# Side-chain swaps in a minibinder against an iron-molybdenum cofactor biosynthesis domain

Binding along an exposed β-strand poses a chemical problem: backbone groups must trade water for hydrogen-bond partners while the side chains fit an uneven mix of greasy and polar neighbours. Here the strand belonged to a dinitrogenase iron-molybdenum cofactor biosynthesis domain-containing protein from Propionibacteriaceae. All structures and outcomes were computed predictions, not laboratory measurements.

Target: MDRRAGMGAMKLTVPIDEDGQVDSRFGRAARMAVGTVTDGGQLADWQVYDVGWDVLHDQSAHGQHHARVVRFLKDNEIDRVVFVQAGQSMLHTIDKMGLLLVQAPVMDAKDAILQAAALQEG

Starting 90-residue binder: NLSPFGVMFLAQVRFSGDYLTVRVYLPKGGRVYYATATSEDQSLRALRRLLEQAILRLRRRGYLSPEEVAYGDEKLVRFHDVEAEEEEDD

Modelled complex:
Amino acid sequence: MDRRAGMGAMKLTVPIDEDGQVDSRFGRAARMAVGTVTDGGQLADWQVYDVGWDVLHDQSAHGQHHARVVRFLKDNEIDRVVFVQAGQSMLHTIDKMGLLLVQAPVMDAKDAILQAAALQEG
Amino acid sequence: NLSPFGVMFLAQVRFSGDYLTVRVYLPKGGRVYYATATSEDQSLRALRRLLEQAILRLRRRGYLSPEEVAYGDEKLVRFHDVEAEEEEDD
Repeated sequence: MDRRAGMGAMKLTVPIDEDGQVDSRFGRAARMAVGTVTDGGQLADWQVYDVGWDVLHDQSAHGQHHARVVRFLKDNEIDRVVFVQAGQSMLHTIDKMGLLLVQAPVMDAKDAILQAAALQEG
Repeated sequence: NLSPFGVMFLAQVRFSGDYLTVRVYLPKGGRVYYATATSEDQSLRALRRLLEQAILRLRRRGYLSPEEVAYGDEKLVRFHDVEAEEEEDD
């Protein structure tokens, strides 16, 4: 595949609470937001998914839940993952997928996504 | 807006072989300053320590006011409060 749909835009995800703030939980987050940010730093799309990981995590074998998170990231074509905290093995898994991990404080979720999109790798 | 001084501490987190590397970013005055810290310890406790080290480096270089440092320290304290859930690794 020589070109991806949305070239020139970046997709980021962040756990989000009911107040629109970054949820400090990652693997047990009830909701995940996916934001699309243009090269000019504009938020072009914002989708919130009721993933229910707070319930599903406790109903799953450890590896089953990790696979669920990986599937979410792949299905949404995520480039960067914003988080407050997460388990070591989960962070390692996401890093091995080639996604950029961005640690953030609890803050407005859209602001976190826009700032995370602006970070220069290196 | 999480800081009364407009300071946000976002950090790139990378694993490179046996190392955990953190780069903390400080957008201020239309520029972006950063500091990096690295450890062979890849635990969540090490991640918190690296964030603290990187923020301290920004302070020592004169990029942070005492108030901005106190805000950063507060965020790091809250970060460590969840270690009691360590078993599941999320």

In the starting model, the binder's first strand paired with the target's, Ala11 bonding to target Gln103 and Val13 to target Leu101. Each mutant carried two swaps, made on the running best.

## V13I + K75V

Under V13I + K75V, predicted binding was much worse. Binder Ile13 kept the backbone bond to target Leu101 and the contact with Phe83, and also reached Gln103. Binder Val75 still met target Pro105, as lysine had. These largely preserved contacts did not explain the loss.

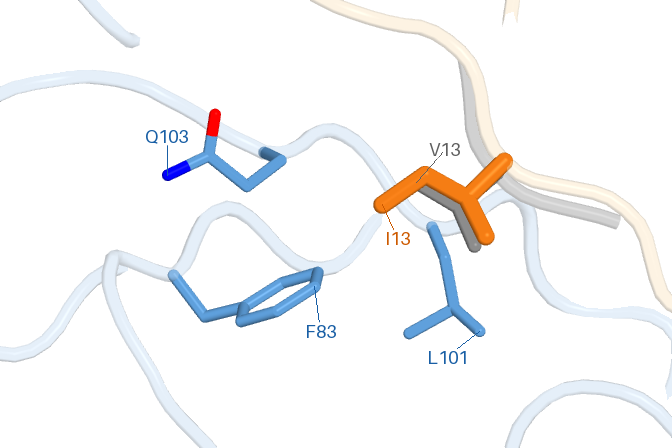
V13I beside target Phe83, Leu101 and Gln103, with the old side chain gray, the new one orange and target residues blue. These views use one predicted model apiece and draw its polar contacts as dashes; the text follows the consensus of the predictions, so the two can differ.

## M8A + V13N

The M8A + V13N mutant, modelled with the target, seemed a far weaker binder and could not be placed reliably. Binder Met8 had lain against target Met107 and Gln115, and Val13 against target Phe83. Alanine removes nonpolar surface, while asparagine is polar and less suited to a strand, so either could have been responsible.

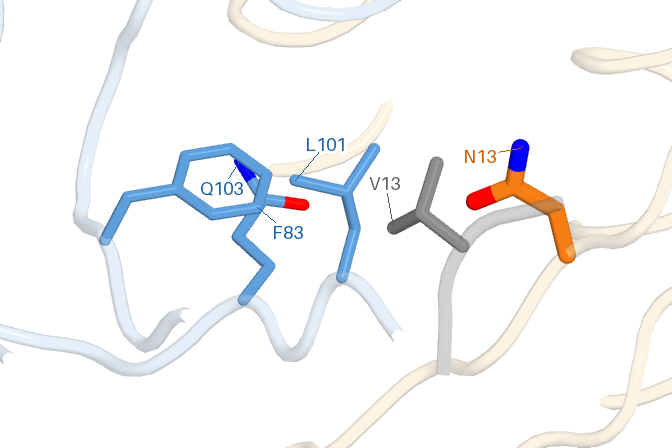
V13N with target Phe83, Leu101 and Gln103.

## L51P + E88Y

The affinity of L51P + E88Y was estimated to be lower than that of the running best. Binder Pro51 only grazed target Gln103, which leucine had contacted, and proline may have strained the first helix. Neutral Tyr88 gave up the binder's salt bridge to target Arg28 and found no lasting replacement.

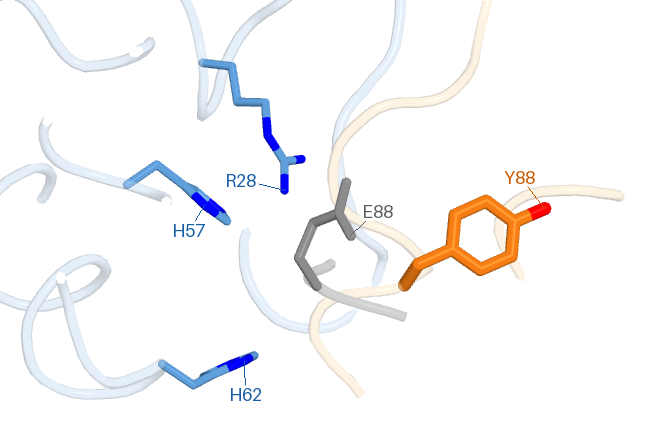
E88Y with target Arg28, His57 and His62.

## L2A + Q12V

With L2A + Q12V, the predicted grip was tighter than before, and this became the running best. Binder Ala2 lost leucine's contacts with target Pro105, Val106 and Met107, which were apparently dispensable. Binder Val12 sat against target Leu100 as glutamine had. A β-branched, nonpolar residue plausibly suited both the strand and that neighbour, though the swaps were never separated.

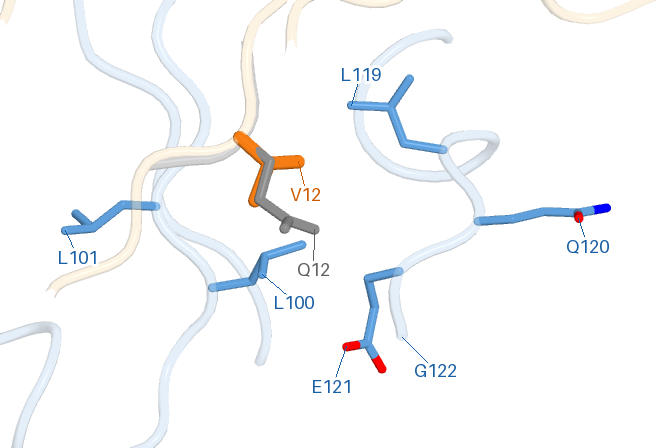
Q12V with target Leu100, Leu101 and Leu119 through Gly122.

## V7L + F15K

Under V7L + F15K, computed binding was much worse, with no trustworthy arrangement of the complex. Binder Val7 had touched target Gln115, while Phe15 had nestled among target Leu91, His92, Asp95 and Leu101. Putting a flexible charge in place of that ring was the likelier cause, even with an aspartate nearby.

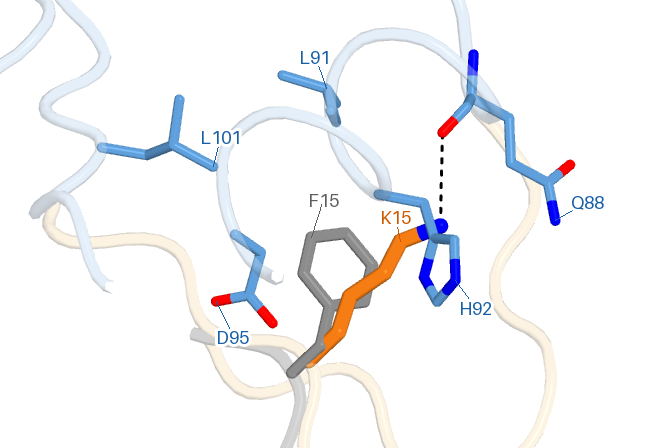
F15K with target Gln88, Leu91, His92, Asp95 and Leu101.

## N1D + L10Y

In the model, N1D + L10Y looked a far weaker binder. Binder residue 1 made no persistent contact in either form. Binder Leu10 had fitted among target Val102, Ala104, Gln115, Ala116 and Leu119; tyrosine lost the last two and reached Met107 instead. This largely aliphatic hollow probably accommodated a rigid phenol poorly.

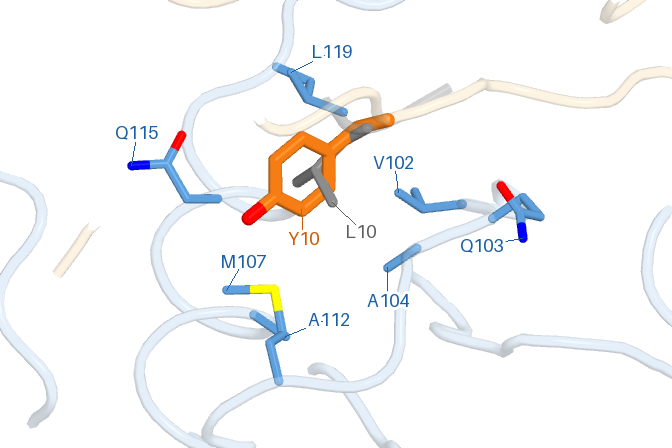
L10Y with target Val102, Gln103, Ala104, Met107, Ala112, Gln115 and Leu119.

## M8L + E83L

The estimated affinity of M8L + E83L was close to that of the running best, so neither swap was kept. Binder Leu8 preserved methionine's contact with target Met107, one nonpolar chain standing in for another. Binder Glu83 had only brushed target Gln85, and leucine found no regular partner.

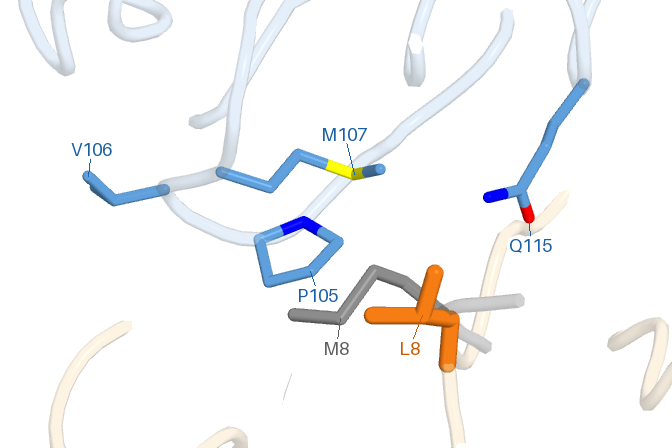
M8L with target Pro105, Val106, Met107 and Gln115.

## Q42R + E85D

Q42R + E85D left the predicted grip about where it was. Binder Arg42 merely skimmed target Gln88 and His92, giving up glutamine's backbone bond to the former and its contact with the latter. Binder Asp85 exchanged a glancing contact with target Gln85 for one with Arg28. Both positions appeared peripheral.

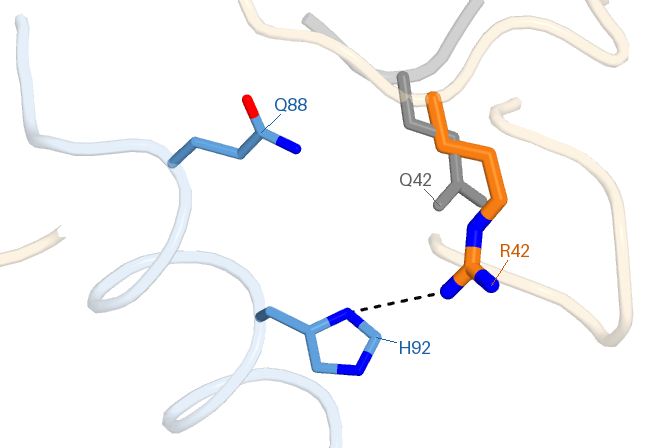
Q42R with target Gln88 and His92.

## G6L + E83Y

Under G6L + E83Y, modelled binding was essentially unaffected. Binder residue 6 stayed clear of the target. Binder Tyr83 leaned on target Gln85 and added a backbone hydrogen bond, where glutamate had hardly touched it, but the extra contact brought no evident net benefit.

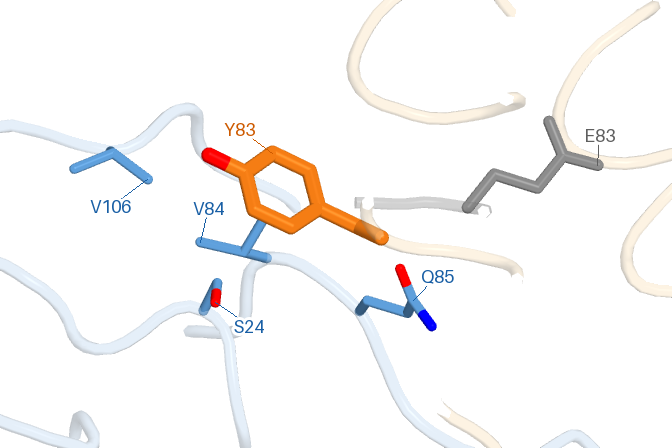
E83Y with target Ser24, Val84, Gln85 and Val106.

## V13I + F79P

The V13I + F79P mutant was modelled as a stronger binder and became the running best. Binder Ile13 retained the backbone bond to target Leu101. Where Phe79 had only grazed target Val84 and Gln103, Pro79 settled against Val84 and Gln85. Nearby, binder Leu76 gained contact with target Gln103, and His80 with Gln85, suggesting that the second helix had reseated. Isoleucine was evidently tolerable here, casting suspicion on K75V in the first mutant, although the background differed.

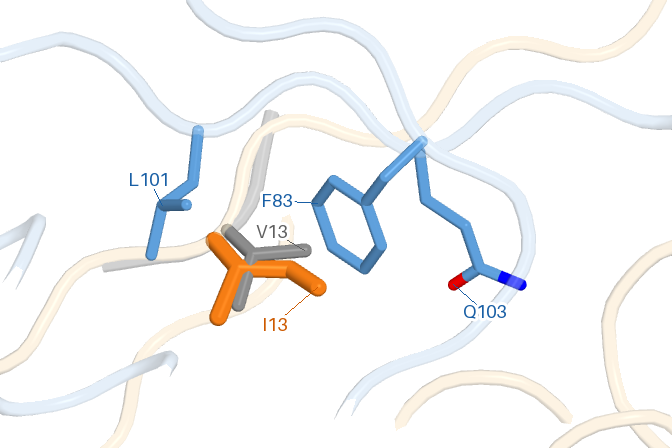
V13I with target Phe83, Leu101 and Gln103.

## A11M + R23K

The affinity of A11M + R23K was estimated to be far below that of the running best. Binder Lys23 kept arginine's salt bridge to target Glu121. Binder Met11 kept its backbone bond to target Gln103 but now also pressed against that residue. The binder shifted, losing backbone bonds from its Phe15 to target Asp95 and its Leu76 to target Gln103, perhaps through crowding at position 11.

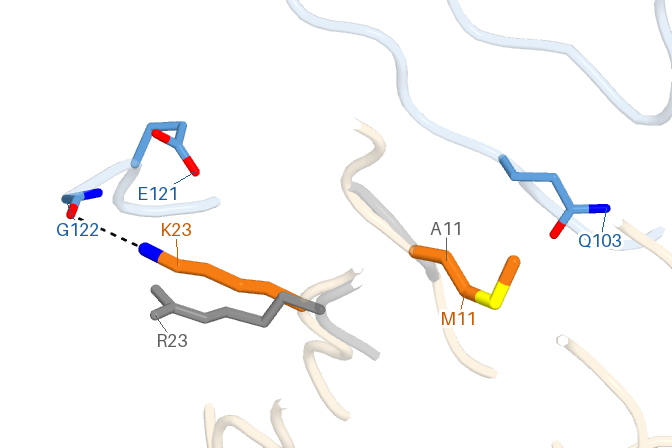
A11M + R23K with target Gln103, Glu121 and Gly122.

## I13V + H80F

With I13V + H80F, the computed grip was no tighter or looser, and the running best stood. Binder Val13 maintained the strand pairing with target Leu101. Binder Phe80 covered target Gln85 and Gln103 without histidine's hydrogen bond to Gln103. That bond seemed expendable, and valine's return hinted that F79P had mattered more in the earlier gain.

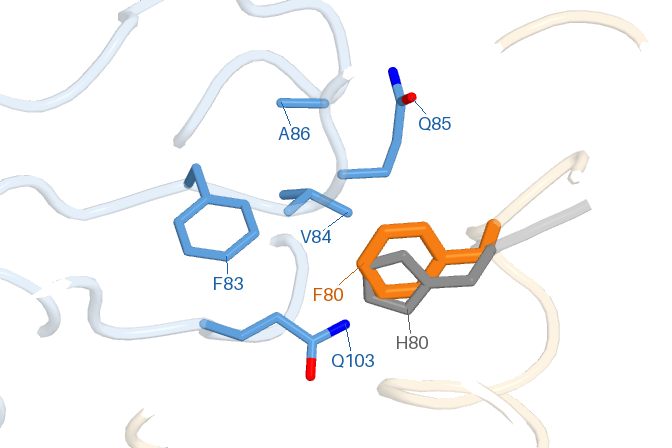
H80F with target Phe83, Val84, Gln85, Ala86 and Gln103.

## F15P + D89S

Under F15P + D89S, predicted binding was much worse. Binder Pro15 still met target Leu91, His92 and Asp95 and also touched Leu101, but its backbone bond moved from Asp95 to His92. Proline lacks both an amide hydrogen and phenylalanine's broad face, which may have mattered. Binder Ser89 also lost aspartate's hydrogen bond to target Ser89, so the blame remained uncertain.

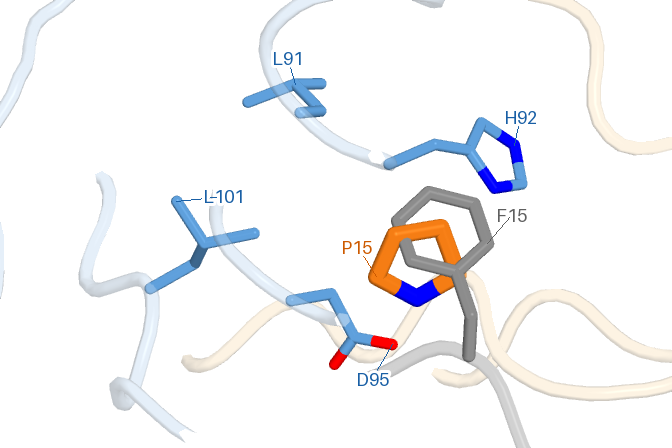
F15P with target Leu91, His92, Asp95 and Leu101.

## A11E + H80Y

Modelled in the complex, A11E + H80Y appeared a far weaker binder. Binder Glu11, like methionine before it, kept the backbone bond while adding bulk against target Gln103. Binder Tyr80 still touched Gln103 but lost histidine's hydrogen bond and its contact with target Gln85. Since phenylalanine had been tolerated there, crowding at position 11 was again suspect, though tyrosine's hydroxyl could have contributed.

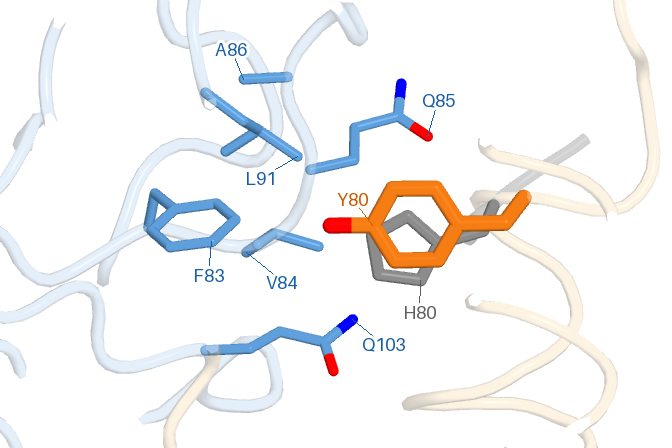
H80Y with target Phe83, Val84, Gln85, Ala86, Leu91 and Gln103.

## F9M + Q42M

The estimated affinity of F9M + Q42M fell below that of the running best. Binder residue 9 only skirted target Gln103, Ala104 and Pro105 in either form. Binder Met42 traded contact with target His92 for a backbone bond to Gln88, and binder Leu76 slipped off target Gln103. These small changes offered no clear explanation.

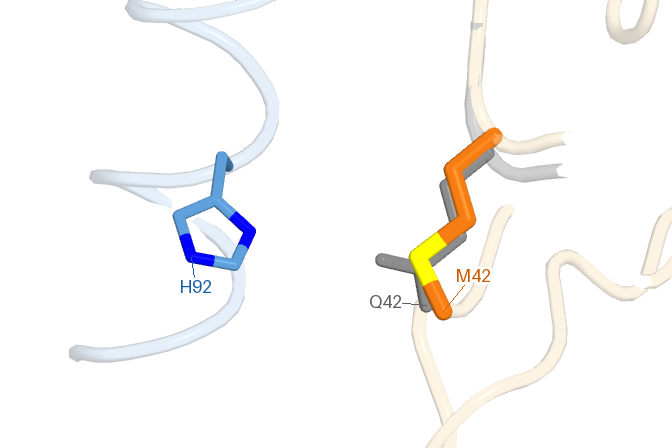
Q42M with target His92.

## P27I + E83L

P27I + E83L tightened the predicted grip and was kept. Binder Ile27, like proline, scarcely reached target Gln115, though it may have better suited the second strand. Binder Leu83 rested on target Gln85 and Ala86, where glutamate had made no lasting contact. In the binder's tail, Asp89 gained a hydrogen bond to target His62, and Asp90 a backbone bond to target Gly27. Since E83L had brought no gain alongside M8L, any benefit probably depended on its context.

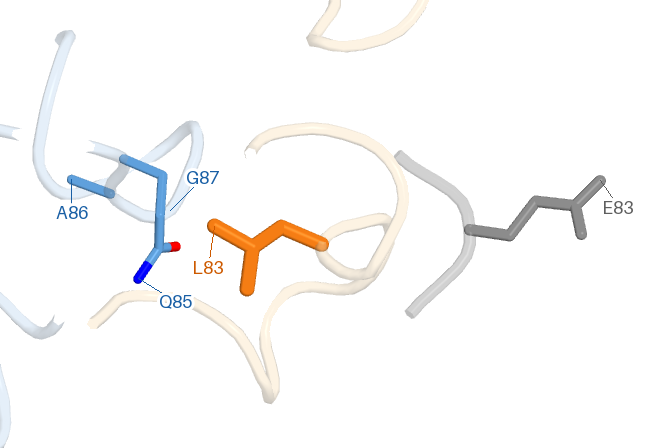
E83L with target Gln85, Ala86 and Gly87, the old binder superimposed on the new pose.

## What this target wants

The best design combined L2A + Q12V + V13I + P27I + F79P + E83L. It was predicted to bind far better than the start, with a confidently modelled interface.

Final binder: NASPFGVMFLAVIRFSGDYLTVRVYLIKGGRVYYATATSEDQSLRALRRLLEQAILRLRRRGYLSPEEVAYGDEKLVRPHDVLAEEEEDD

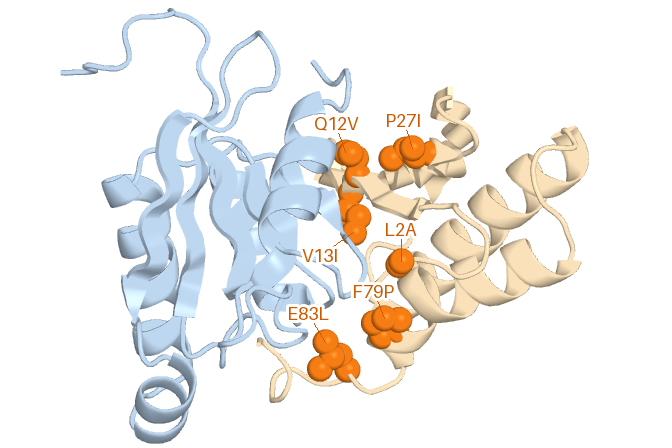
The final complex, with the target pale blue, the binder pale orange and the changed side chains as orange spheres.

Although paired swaps left individual credit uncertain, the predictions favored a binder strand bonded through positions 11 and 13 to target Gln103 and Leu101. Along it they favored methionine or leucine at 8, leucine in the target's hollow at 10, a small alanine at 11, valine at 12, valine or isoleucine at 13, and phenylalanine at 15 against target Leu91, His92 and Asp95.

Around that core, the favored binder placed Pro79, a histidine or phenylalanine at 80, and Leu83 against the target loop around Gln85. Charges complemented the rim: binder Arg14 and Arg23 met target Glu121, and the acidic tail met target Arg28, His57 and His62.

The predictions argued against bulk at binder position 11, tyrosine at 10, asparagine at 13, and lysine or proline at 15, and more tentatively against replacing Lys75 with valine or Leu51 with proline.